# Shaping an antibody interface on acyl carrier protein

## The starting design

The starting design is an antibody Fv, a pair of heavy-chain and light-chain variable domains, set against an acidic face of a bacterial acyl carrier protein. All structures here are computed, and every change in binding is a model's assessment of the interface, not a measurement.

Target sequence: MGTEILAIRVKRVISEVLGVPEYEVTDEAIFVEDLGADSLDIVELVMALEEEFDHDVPENSLADLRTVGDVVNYLTSHKDSL

Starting design: VH: EVKLLESGPGLVQPSQTLSLTCTVSGFSLTRREVSWVRQPPGKGLEWIAAIKYDGDKKYNSALKSRLSINRDTSKSQVFLKMNSLQTEDTAIYFCTRRKGLSQFDYWGPGTMVTVSS VL: DIQMTQSPPSLSASLGDKVTITCQASQDIKGYLAWYQQKPGKAPRQLIRYAPLLELGTPSRFSGSGSGRDFSFSISNVASEDIASYYCLQINSGFTFGAGTKLEIK

Numbering runs sequentially along each chain. The light chain covers a target helix carrying L40, V43, E44 and M47, with basic side chains reaching the acids around them. The heavy chain lies along the target from E16 to E24 and also reaches its D41 and E44. Each round modifies the incumbent, the best design so far, and is compared with it.

## The light chain along the helix

Round 1 combines light-chain R49K and L54F. R49, a framework residue, packs against target L40 and forms salt bridges with D41 and E44, while L54 only grazes L40. The pair is predicted to weaken binding greatly and is discarded. No reliable pose emerges. Lysine keeps the charge but may not span both acids as arginine's broad guanidinium group does, although the phenylalanine could also be responsible.

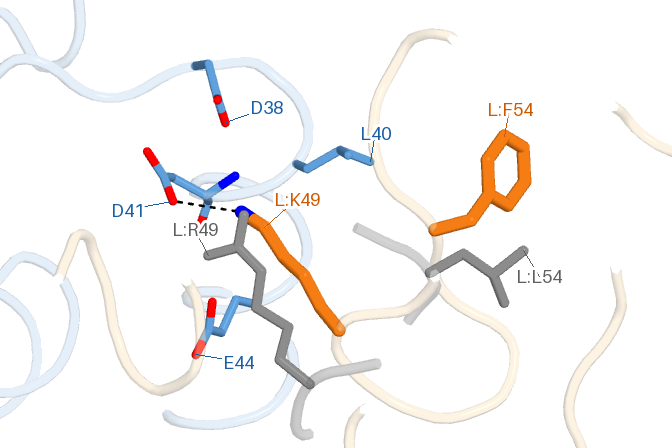
Light-chain R49K and L54F near target D38, L40, D41 and E44, with old side chains gray, new ones orange and target residues blue. Only one of the repeated predictions is pictured each time, with dashes for its possible hydrogen bonds; a bond that most other predictions lack is treated as absent in the text.

Round 2 makes the single swap light-chain Y32R, replacing a tyrosine that brushes target A48. Predicted binding is improved, and the variant becomes the incumbent. The arginine forms a salt bridge with target E16, and the light-chain G31 backbone gains a hydrogen bond to target E51. Light-chain R49 and Y50 add packing against target E44 and A48, respectively. A cation probably suits these acidic surroundings better than an underused ring.

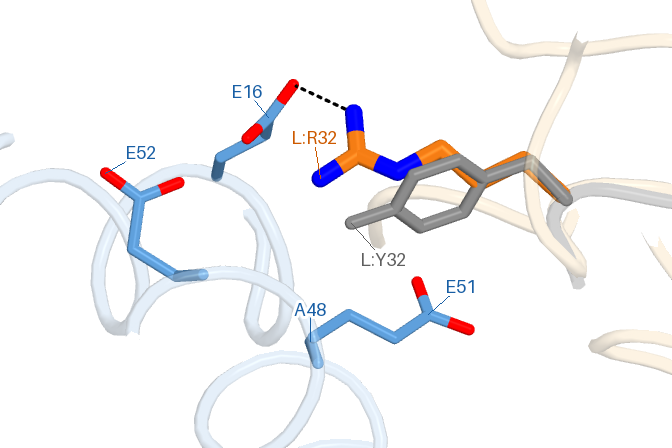
Light-chain Y32R with target E16, A48, E51 and E52.

In round 3, the swaps are light-chain L53K and E55S. L53 rests on target L40, V43, E44 and M47, whereas E55 hardly reaches L40. The calculation strongly disfavors the variant, which has no dependable pose and is dropped. A likely explanation is that this largely hydrophobic patch accommodates a charge poorly, though the serine's part is unresolved.

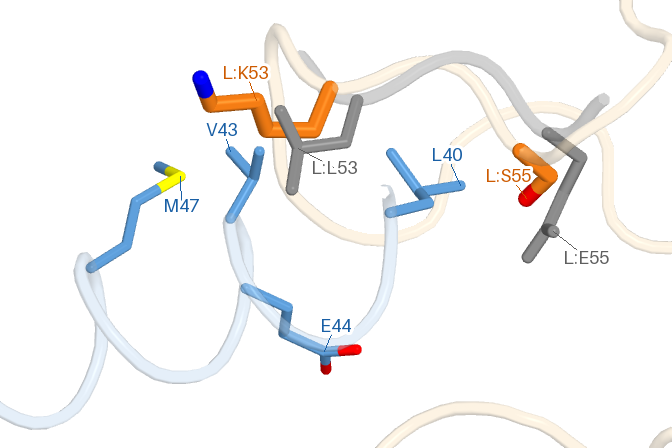
Light-chain L53K and E55S, overlaid on the earlier pose, with target L40, V43, E44 and M47.

## Polar contacts from both chains

Round 4 pairs heavy-chain K99N with light-chain Y50H. K99 forms a salt bridge with target D41, and Y50 lies against target E44, M47, A48 and E51, hydrogen-bonding to E51. Together the swaps are expected to enhance affinity, so both are kept. H50 preserves those contacts and adds a hydrogen bond to target E44. N99 gives up the salt bridge and merely skims target L18 and G19, while heavy-chain Y53 gains a hydrogen bond to the target E22 backbone. Histidine's compact, polar ring may fit well between the glutamates, but neither swap can be credited alone.

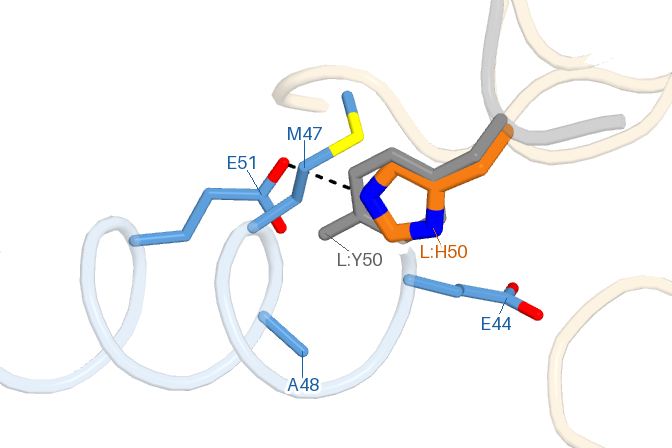
Light-chain Y50H among target E44, M47, A48 and E51.

Round 5 introduces light-chain G31H and E55D. G31 hydrogen-bonds through its backbone to target E51, and E55 sits at the fringe of target L40. Predicted binding is sharply reduced, so the incumbent stands. Without a trustworthy pose the cause is uncertain, but a ring in place of glycine could obstruct the backbone's close approach.

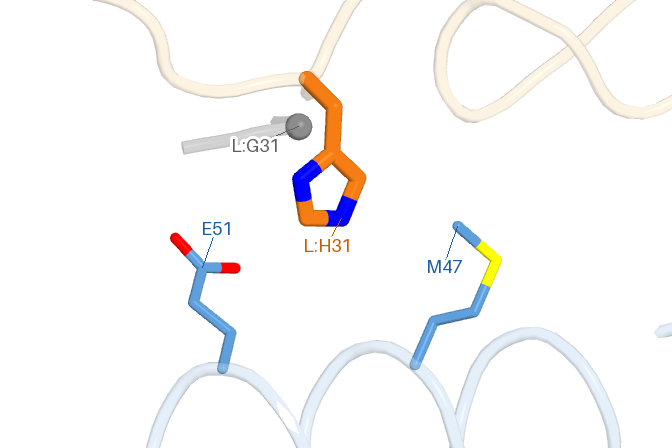
Light-chain G31H beside target M47 and E51.

Round 6 brings heavy-chain R32K and light-chain L56T. R32 hydrogen-bonds to the backbone of target G19, while L56 has no stable contact. The combination is predicted to be beneficial and is carried forward. K32 retains the hydrogen bond, and T56 lightly touches target L40. Such small differences do not explain the gain.

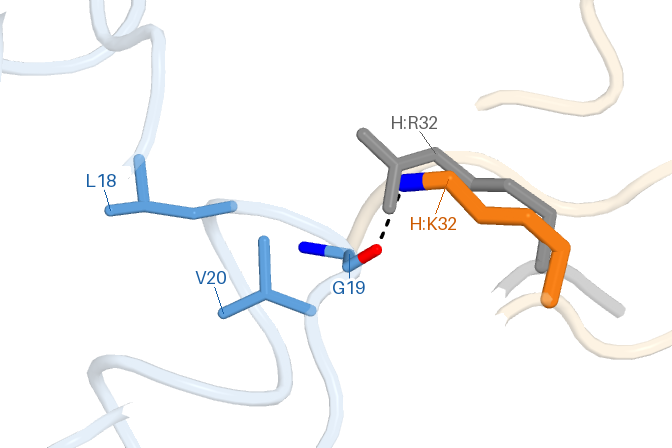
Heavy-chain R32K with target L18, G19 and V20.

## The CDR-H1, CDR-L1 and CDR-L2 loops

Round 7 tests heavy-chain T30D with light-chain G31Y. T30 grazes target P21 and Y23, and G31 supplies the backbone bond to target E51. The swaps are expected to reduce affinity substantially and are rejected. The model finds no convincing pose. Tyrosine may crowd the helix, or aspartate may be repelled by the acidic target.

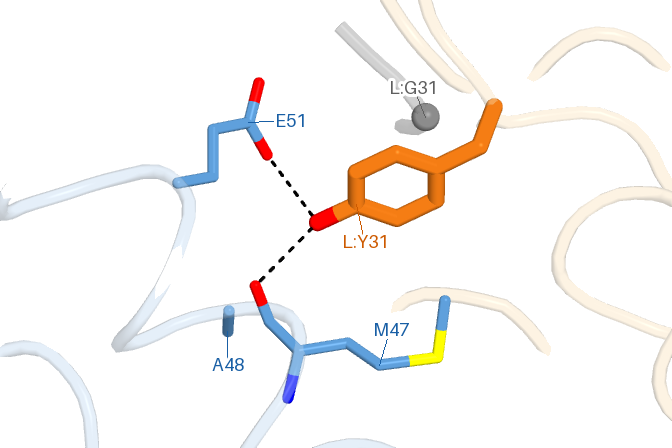
Light-chain G31Y near target M47, A48 and E51.

In round 8, light-chain G31Y accompanies light-chain E55D, again changing the glycine at target E51 and the glutamate bordering L40. This variant is heavily disfavored by the calculation and is set aside. Y31 packs against target M47 and E51, but the backbone bond disappears, and light-chain H50 loses its contacts with target A48 and E51. D55 still only grazes target L40, and heavy-chain L101 gains a backbone hydrogen bond with target V17. The tyrosine appears to obtain its packing at the expense of more useful interactions.

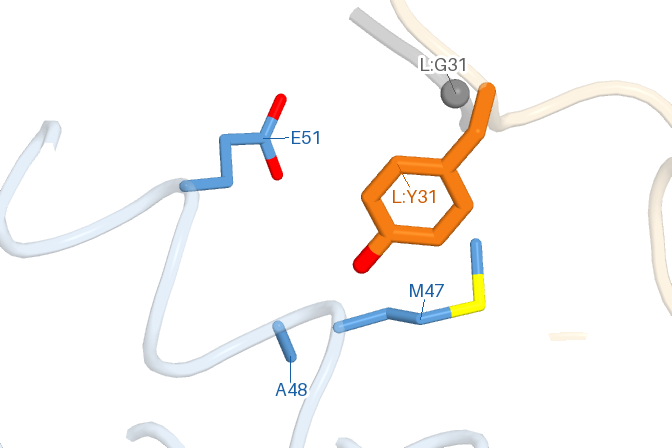
Light-chain G31Y with target M47, A48 and E51.

Round 9 joins light-chain G31Y to light-chain P52L, replacing both the glycine at target E51 and a proline that rests on M47. The calculation predicts far weaker binding, and neither swap is kept. No pose is well supported. Beyond possible crowding by tyrosine, losing proline may loosen CDR-L2.

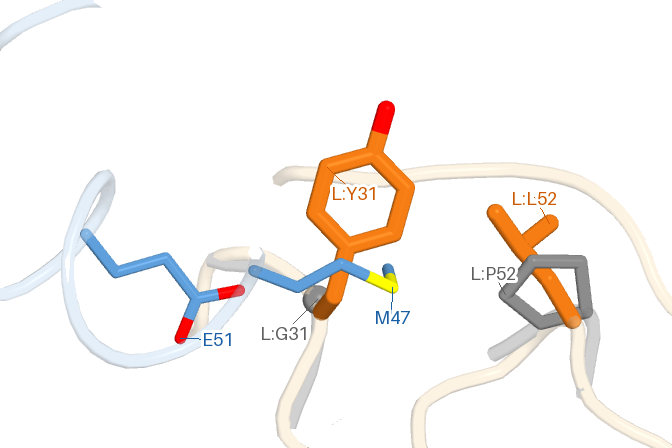
Light-chain G31Y and P52L, superimposed on the earlier pose, with target M47 and E51.

Round 10 combines heavy-chain T30D, at the edge of target P21 and Y23, with light-chain P52L, over target M47. The pair is predicted to be strongly deleterious, leaving the incumbent in place. The pose is again uncertain. Added negative charge and lost loop rigidity are both plausible causes, and neither is isolated.

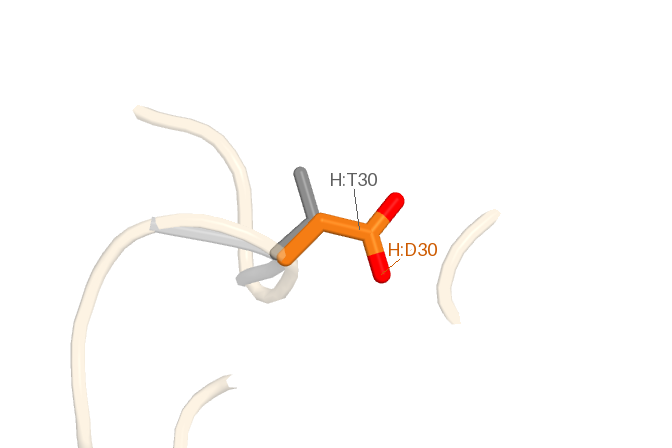
Heavy-chain T30D, overlaid on the earlier pose, with no target residue close enough to draw.

## Around CDR-H3

Round 11 makes heavy-chain G100S and light-chain R32Y. G100 skims the target from E16 to G19, and R32 now forms its salt bridge with target E51. Predicted binding falls steeply, so both swaps are dropped. No reliable pose results. Restoring tyrosine undoes the beneficial swap of round 2, and serine may also restrict a tight loop.

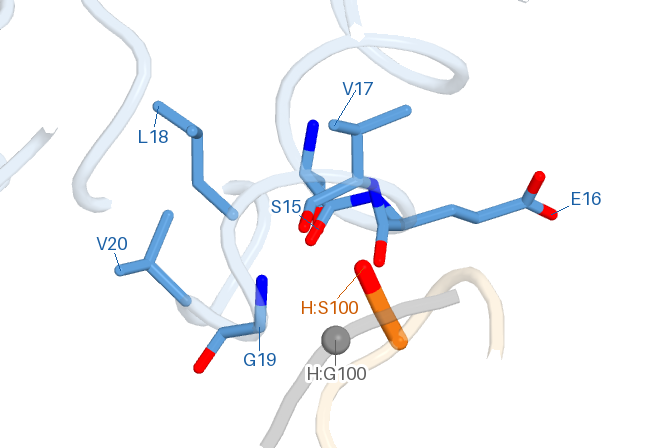
Heavy-chain G100S, placed on the earlier pose, beside target S15 through V20.

Round 12 changes only heavy-chain S102, which at this stage just touches target E44, to arginine. S102R is predicted to weaken binding severely and is discarded. Despite the nearby acid, the model cannot settle on a pose. The site may lack room for a long cation, since light-chain R49 and H50 already engage that glutamate.

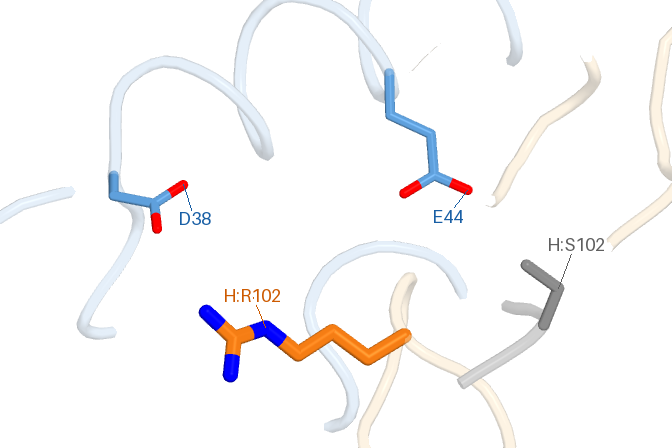
Heavy-chain S102R, superimposed on the earlier pose, near target D38 and E44.

## Aromatic and charged positions across the site

Round 13 pairs heavy-chain Y53V with light-chain R49P. Y53 packs against target P21 and Y23 and hydrogen-bonds to the E22 backbone, while R49 touches target L40 and bridges D41 and E44. A large loss of affinity is expected, and the incumbent remains. The Fv adopts a different pose, in which V53 has no lasting contact and P49 retains only target L40. Removing anchors from both chains probably explains the shift.

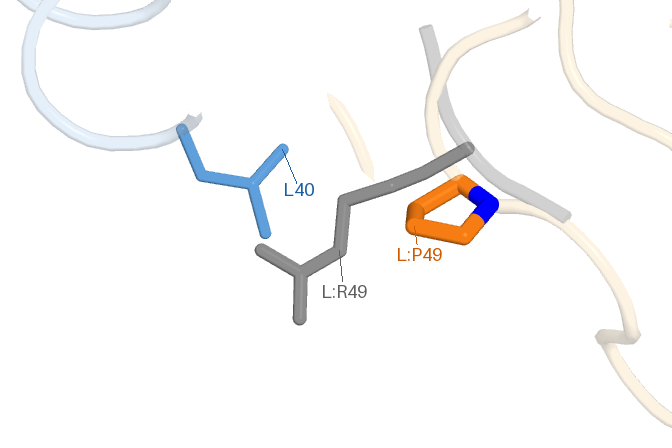
Light-chain R49P with target L40, the old binder laid onto the new pose.

Round 14 tries heavy-chain R31Y and light-chain R32T. R31 lies on target P21 and forms a salt bridge with E24, and R32 pairs with target E51. The calculation strongly disfavors the combination, which is not retained. No credible pose is found, plausibly because neither neutral replacement can form a salt bridge.

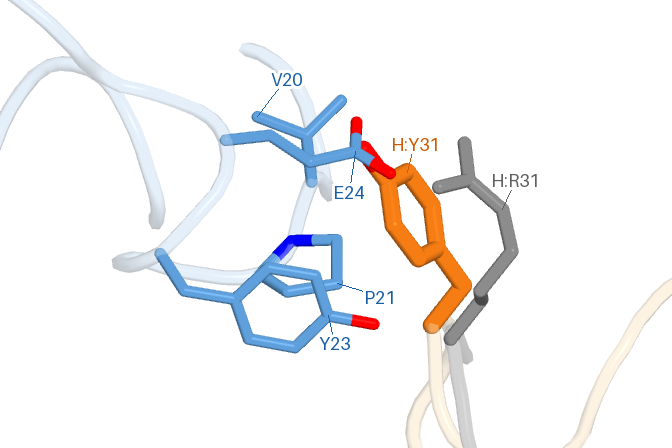
Heavy-chain R31Y, overlaid on the earlier pose, with target V20, P21, Y23 and E24.

Round 15 applies light-chain R49M alone, replacing the arginine that contacts target L40, D41 and E44. Predicted binding is greatly reduced, so arginine stays. The variant has no dependable pose. Methionine offers length and hydrophobic surface but cannot pair with the acids. Taken with the lysine and proline variants, this suggests a need for the guanidinium group itself.

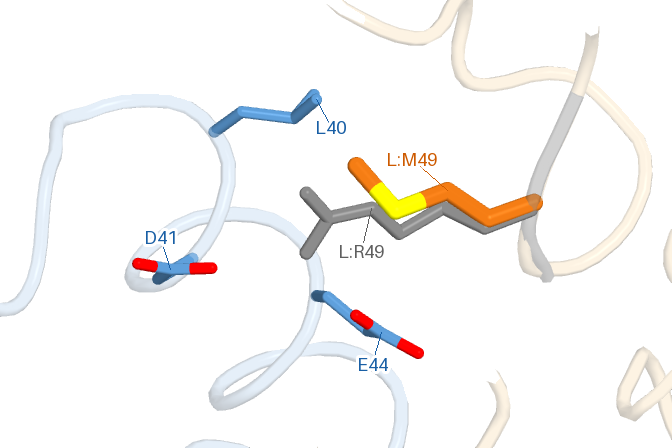
Light-chain R49M, placed on the earlier pose, with target L40, D41 and E44.

Round 16 combines light-chain E55D and N92R. E55 grazes target L40, and N92 makes no persistent contact. The pair is predicted to strengthen binding and yields a new incumbent. D55 stays marginal, and R92 has no stable partner. Elsewhere, heavy-chain L101 gains packing against target E44, and light-chain K30 forms a salt bridge with target D54. The effect may be indirect, perhaps through added positive charge. The presence of D55 here also points to the G31 swaps as the likelier problem in rounds 5 and 8.

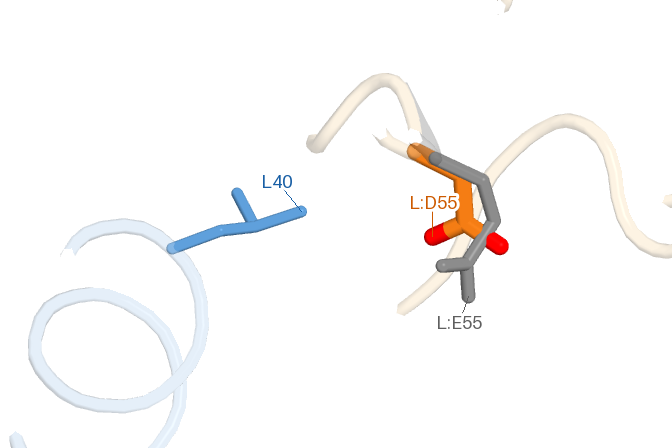
Light-chain E55D near target L40.

## The assembled interface

The best design overall comes from round 16. It carries heavy-chain R32K and K99N, and light-chain Y32R, Y50H, E55D, L56T and N92R. Its modelled interface is confident, and its predicted binding is far stronger than that of the starting design.

Final design: VH: EVKLLESGPGLVQPSQTLSLTCTVSGFSLTRKEVSWVRQPPGKGLEWIAAIKYDGDKKYNSALKSRLSINRDTSKSQVFLKMNSLQTEDTAIYFCTRRNGLSQFDYWGPGTMVTVSS VL: DIQMTQSPPSLSASLGDKVTITCQASQDIKGRLAWYQQKPGKAPRQLIRHAPLLDTGTPSRFSGSGSGRDFSFSISNVASEDIASYYCLQIRSGFTFGAGTKLEIK

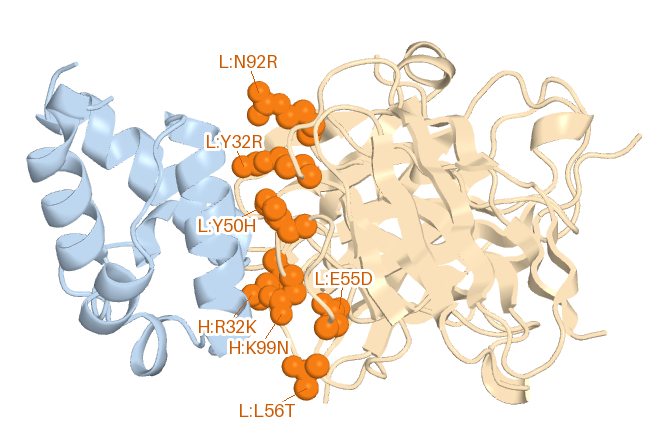
The whole final complex, with the target pale blue, the binder pale orange and side chains that differ from the start as orange spheres.

## What this target wants from a binder

The predictions favor a hydrophobic center bordered by well-placed cations and hydrogen-bond donors. On the light chain, L53 and P52 provide nonpolar cover for the target patch of L40, V43 and M47. Arginine at 49 spans target D41 and E44, and histidine at 50 links target E44 and E51. Arginine at 32 and lysine at 30 meet target E51 and D54, while glycine at 31 lets the backbone approach E51.

On the heavy chain, the favored design has a cation at 31 for target E24, a donor at 32 for the target G19 backbone and an aromatic ring at 53 against target P21 and Y23. L101 packs against target E16, V17 and E44.

The calculations argue most directly against replacing light-chain R49 or putting arginine at heavy-chain 102. Evidence from paired swaps also discourages rings at light-chain 31, charge at light-chain 53, leucine at light-chain 52 and aspartate at heavy-chain 30. Even on this acidic target, positive charge appears to help only where it has room and leaves the hydrophobic packing intact.